Student: Which surface of the target does this nanobody cover?

Tutor: A largely helical face of fungal non-histone chromosomal protein 6, where charged side chains surround nonpolar ones. All structures and effects on binding here come from computation, not measurement.

Student: The target is MPKAAKGKSGKVEKRRGKKDPNAPKRGLSAYMFFANEQRENVREENPGVSFGQVGKILGERWKALSDKQRAPYEAKAAADKKRYEDEKQAYNAQADGDEEESS

The starting binder, our first template, is QVQLVESGGGLVQAGGSLRLSCAASGSIDTIITLGWYRQAPGKQRELVATIWGDTLTRYADSVKGRFTISRDNAKNTVYLQMNSLKPEDTAVYYCRHKLIGYYESPEYWGQGTQVTVSS

Predicted structure:
């Protein structure tokens, strides 16, 4: 039998899991920031190309950047990673508080 | 702030050649996408050629094999070498520079240079 309905540990198996809709979303990569910025430019420059071909062109363009040219996207990714880490810390502290709600 | 000045347009007979130049001033070292567009009377502006970074070039099918885009970073200038010109190439040609960054991709356009190809 699964655990008793009252106080059952079914929540425990799914609590703080990666499928929790309230869990913070992971940060975007530098490439993802680049691709989001540049996708419409690629479509404009290559009318009629397929969705997959747009992705191929974006990948080629990313590879062609120097480290200096990638730096703005690395900065966006670092900031988004910091956002994720802060939200994760707050999420974990909130979940710990729920575990200690008799405190 | 980037300012763009196109030059090199003019009247040429079919089969002839022209070289367009687009000189940029200001903060050019952050510009990554450079390109040429053209607009014939009564038609929409269309892409002619782009160069991404220093090496990735792309061309419209209608000009492939006849036009060559290049850049000279020391002079902050982009070129469009146009060979084997046809009357269909008659248009105002616009230089476009696009910056990249972590906010927006600002873009700049020149005022255009007329190319007229007579048969």

Numbering runs sequentially along each chain. What does G101Y/Y103P in CDR3 do?

Tutor: It comes out level in the prediction. Y101 lies against target P72 and Y73 and hydrogen-bonds to the Q69 backbone, while P103 makes no lasting contact. Possibly offsetting the gains, binder D29 loses its salt bridge to target K68, and binder E107 nears the like-charged target E44.

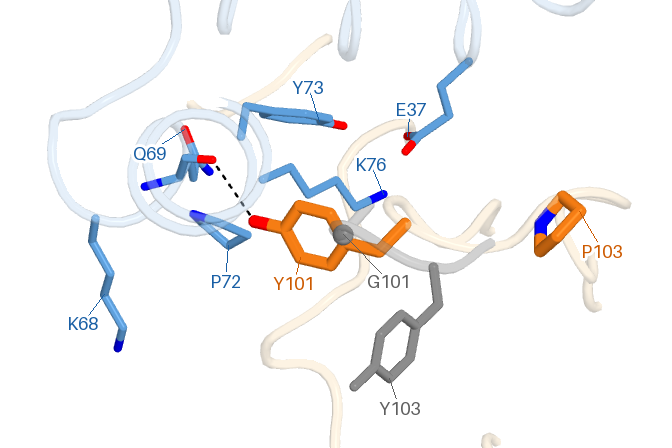
G101Y/Y103P near target Q69, P72 and Y73, with old side chains gray, new ones orange and target residues blue. Dashes in these pictures mark polar contacts in a single prediction; the description keeps to bonds found in a majority of the models.

Student: And R96K/G101R/S105H, all in CDR3?

Tutor: That variant falls behind in the prediction, with no reliable placement. The template's R96 pairs with target E44, and its S105 hydrogen-bonds to Q38. Disturbing either could matter.

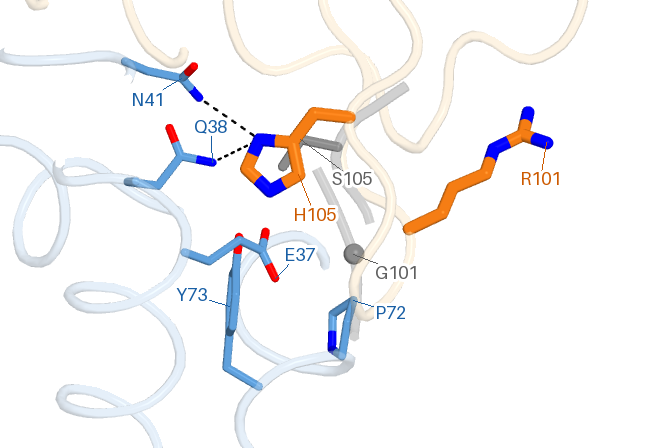
S105H and G101R with target E37, Q38 and N41.

Student: What about D29N/L56S, in CDR1 and CDR2?

Tutor: It also comes out behind, and its pose is uncertain. Asparagine lacks the charge that pairs with target K68, and serine offers less surface than leucine to target E60, R61 and A64.

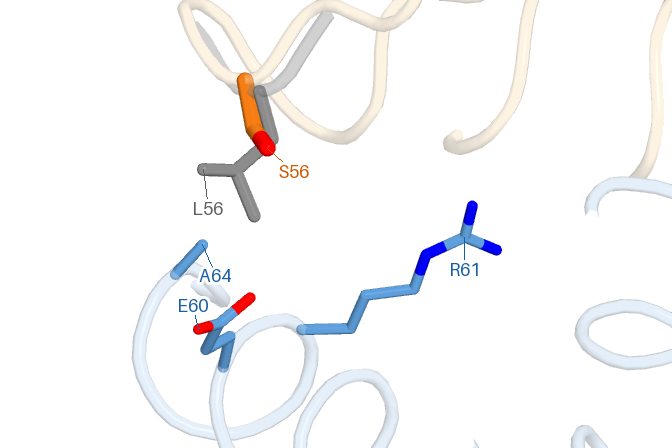
L56S beside target E60, R61 and A64.

Student: How does K98R/G101R/Y102L fare in CDR3?

Tutor: The prediction is a tie. R98 keeps lysine's hydrogen bond to target N41 and adds salt bridges to E44 and E45. R101 only grazes target E37, and L102 rests on K76. The contacts don't explain why no gain follows.

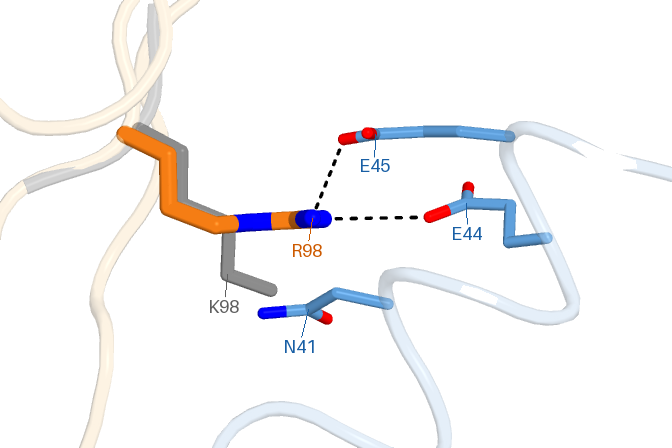
K98R with target N41, E44 and E45.

Student: And T50S/K98N, in CDR2 and CDR3?

Tutor: Level again. Binder position 50 stays marginal, and the shorter N98 hardly reaches target N41. Binder R96 picks up a hydrogen bond to N41, perhaps compensating.

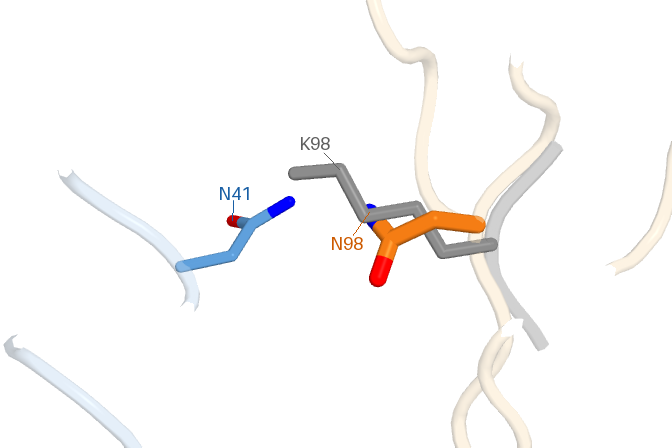
K98N next to target N41.

Student: What happens with T50K/W52M/Y103E?

Tutor: It lands behind in the prediction, without a dependable pose. In CDR2, W52 covers target F34, Q38, R61 and L65 and hydrogen-bonds to the R61 backbone. Flexible methionine may be a poor substitute for a flat ring, though two charges arrive with it.

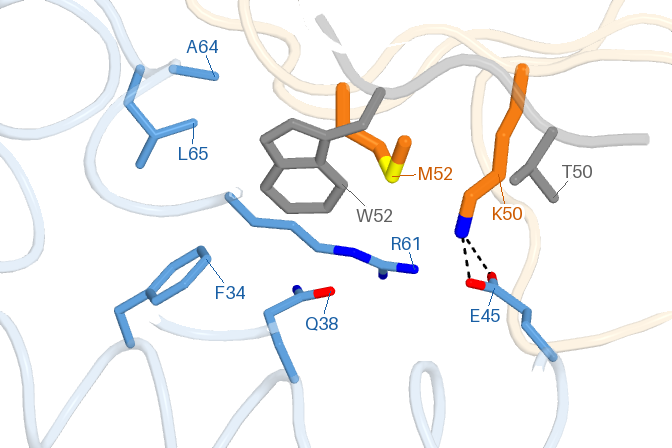
W52M and T50K among target F34, Q38, E45, R61 and L65.

Student: And T55D/K98R?

Tutor: This comes out ahead in the prediction and becomes the template. CDR2 position 55 has no stable contact either way, while R98 again adds salt bridges to target E44 and E45. Arginine's broad charged tip suits neighboring carboxylates, but it also appears in a tied variant, so D55 may contribute.

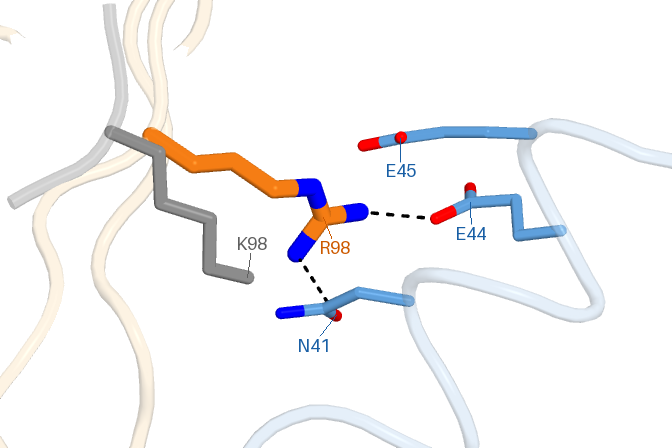
K98R facing target N41, E44 and E45.

Student: What does R58K/G101S do?

Tutor: It drops far behind. In CDR2, position 58 trades contact with target I57 for a hydrogen bond to N46. In this template, G101's backbone hydrogen-bonds to target E37, Y73 and K76, and S101 loses those bonds. Glycine may allow a loop shape that this pose needs.

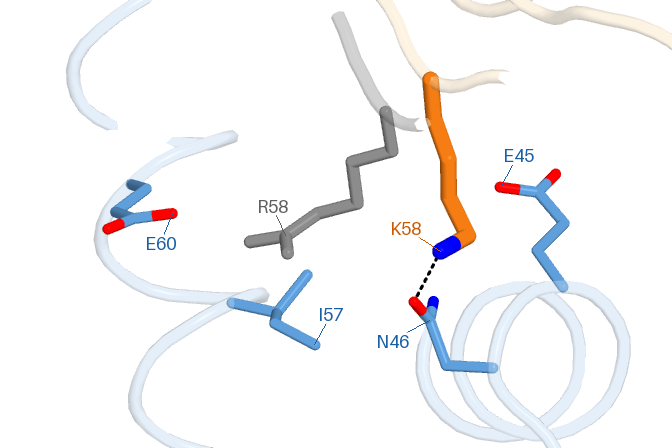
R58K near target N46 and I57.

Student: And D29Y/L56R?

Tutor: The prediction puts it far behind, with no trustworthy pose. Tyrosine removes the salt bridge to target K68, and arginine puts a positive charge where leucine rests on target E60 and R61. Repulsion from R61 is plausible but unproven.

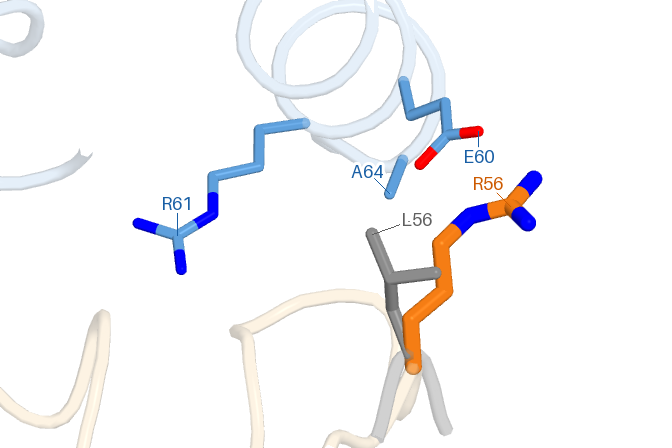
L56R laid onto the template's pose, with target E60, R61 and A64.

Student: How about R58V/L99V?

Tutor: It comes out behind. V58 gives up target I57 and only brushes E45, N46 and R61, while V99 in CDR3 has no lasting contact. Despite gains elsewhere, binder G101 loses its bonds to target E37 and Y73, a possible cost.

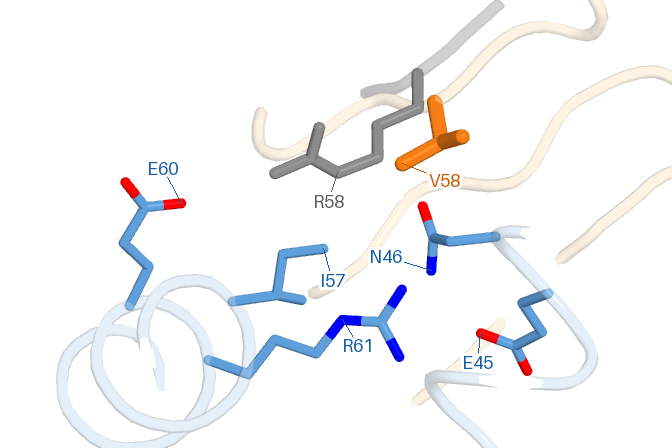
R58V with target E45, N46, I57 and R61.

Student: And R58Y/G101M?

Tutor: Behind as well. Y58 lies against target E45, N46 and P47 instead of I57, but M101 loses glycine's backbone bonds, which may outweigh that.

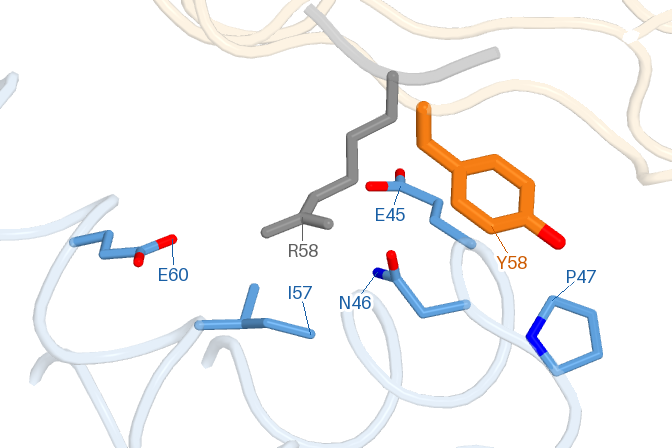
R58Y beside target E45, N46, P47 and I57.

Student: What of T33A/L56F/G101E, one in each CDR?

Tutor: It trails in the prediction. A33 stays out of contact, and F56 loses leucine's hold on target E60 and R61. E101 pairs with target K76 but sits near the negative E37. The pose shifts, and binder R96 loses its bridge to target E44, so no single cause stands out.

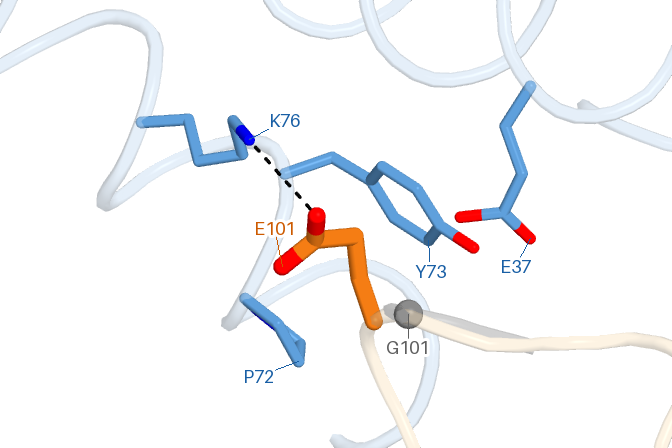
G101E among target E37, Y73 and K76.

Student: And T30I/W52F?

Tutor: That comes out ahead and is the new template. In CDR1, I30 settles against target K68, Q69 and P72, where threonine has no steady contact. F52 still covers target F34, R61 and L65, without tryptophan's hydrogen bond. The pose shifts: binder G101 loses its bonds to target E37 and Y73, while the binder's I31 backbone bonds to Q69 and its I100 reaches Q69 and P72. Added nonpolar contact may explain the gain.

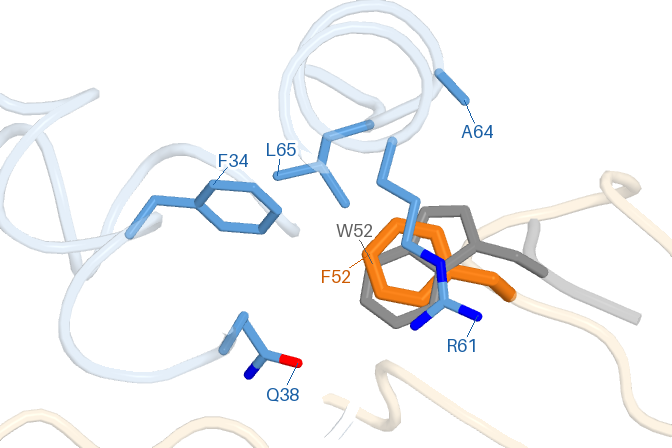
W52F with target F34, Q38, R61 and L65.

Student: What does D54E/R58K/I100V do?

Tutor: It moves ahead in the prediction, and all three carry forward. In CDR2, E54 swaps a hydrogen bond to target Q69 for bonds to S66 and the A64 backbone, while binder G53's backbone takes up Q69. K58 keeps a bond to target N46, and the smaller V100 still covers P72 and Y73. R58K also appears in a variant far behind, so its effect seems to depend on context.

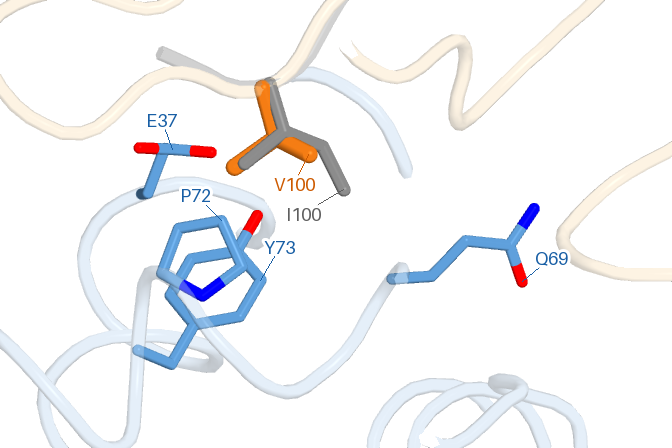
I100V near target Q69, P72 and Y73.

Student: And I30N/G53T?

Tutor: It comes out far behind. Polar N30 bonds to the target K68 backbone but abandons Q69 and P72. T53 touches target A64 yet loses glycine's bond to Q69, and binder E54 loses its backbone bond to A64. Both lost packing and a crowded CDR2 turn could contribute.

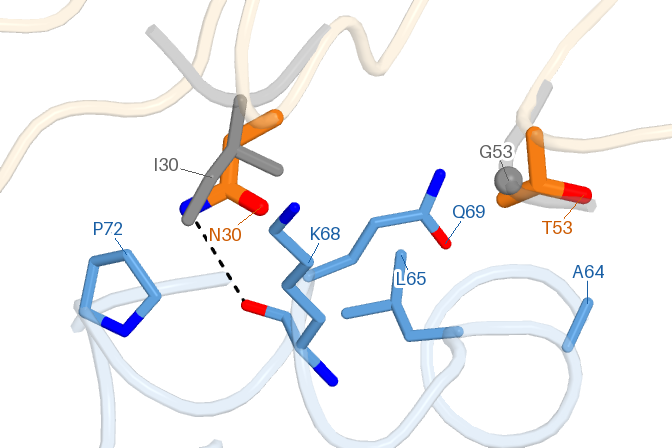
I30N/G53T with target A64, K68, Q69 and P72.

Student: What about G101T alone?

Tutor: The prediction is essentially unchanged, so the template stays. Both residues merely skim target P72 and K76. With glycine's backbone bonds already gone in this pose, there is probably little to lose.

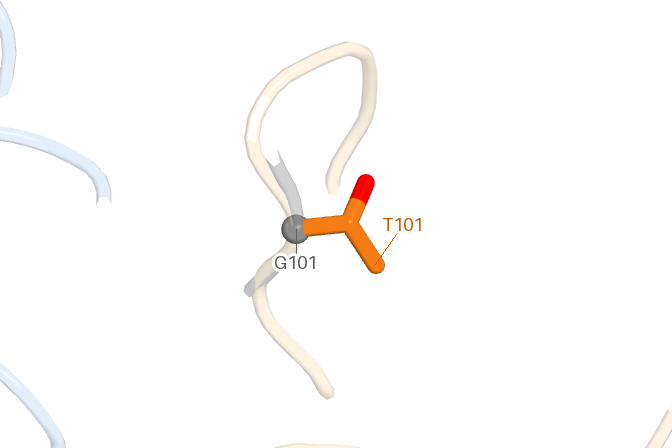
G101T, with no target residue close enough to draw.

Student: And T33S in CDR1?

Tutor: It comes out ahead and is kept. Threonine grazes target E45, whereas serine has no steady contact. Binder R96 switches its salt bridge from target E44 to E45, and binder F52 gains contact with Q38. Removing the methyl group may let neighbors settle, an indirect effect.

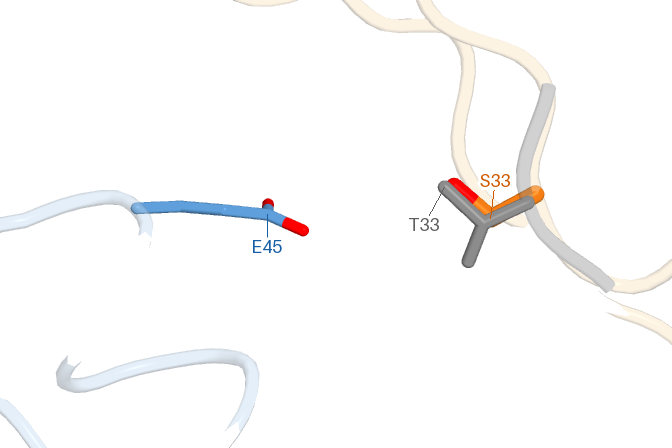
T33S near target E45.

Student: Which design is best overall?

Tutor: The one carrying T30I/T33S/W52F/D54E/T55D/R58K/K98R/I100V, far ahead of the start in the prediction and with a confidently modelled interface: QVQLVESGGGLVQAGGSLRLSCAASGSIDIIISLGWYRQAPGKQRELVATIFGEDLTKYADSVKGRFTISRDNAKNTVYLQMNSLKPEDTAVYYCRHRLVGYYESPEYWGQGTQVTVSS

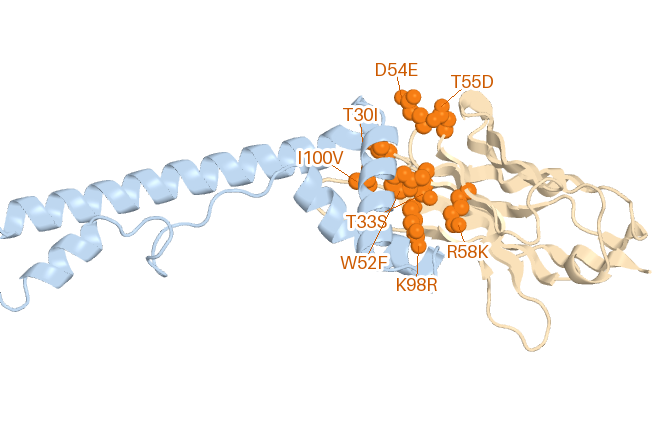
The final complex, with the target pale blue, the binder pale orange and side chains that differ from the start as orange spheres.

Student: So what does this target want from a binder?

Tutor: The predictions favor nonpolar side chains at binder positions 30, 32 and 100, across target L65, K68, Q69, P72 and Y73. They favor an aromatic ring at 52 over target F34 and L65, and leucine at 56 against R61 and A64. Arginines at binder 96 and 98 suit the acidic target E44 and E45, and serine beats threonine at 33. The binder's backbone at 31 and 53 bonds to target Q69, and its E54 bonds to the A64 backbone.

They argue against a polar residue at binder 30, giving up the ring at 52 or the glycine at 53, and replacing L56, though each warning rests on combined replacements. Glycine at 101 seems worth keeping whenever its backbone bonds to the target.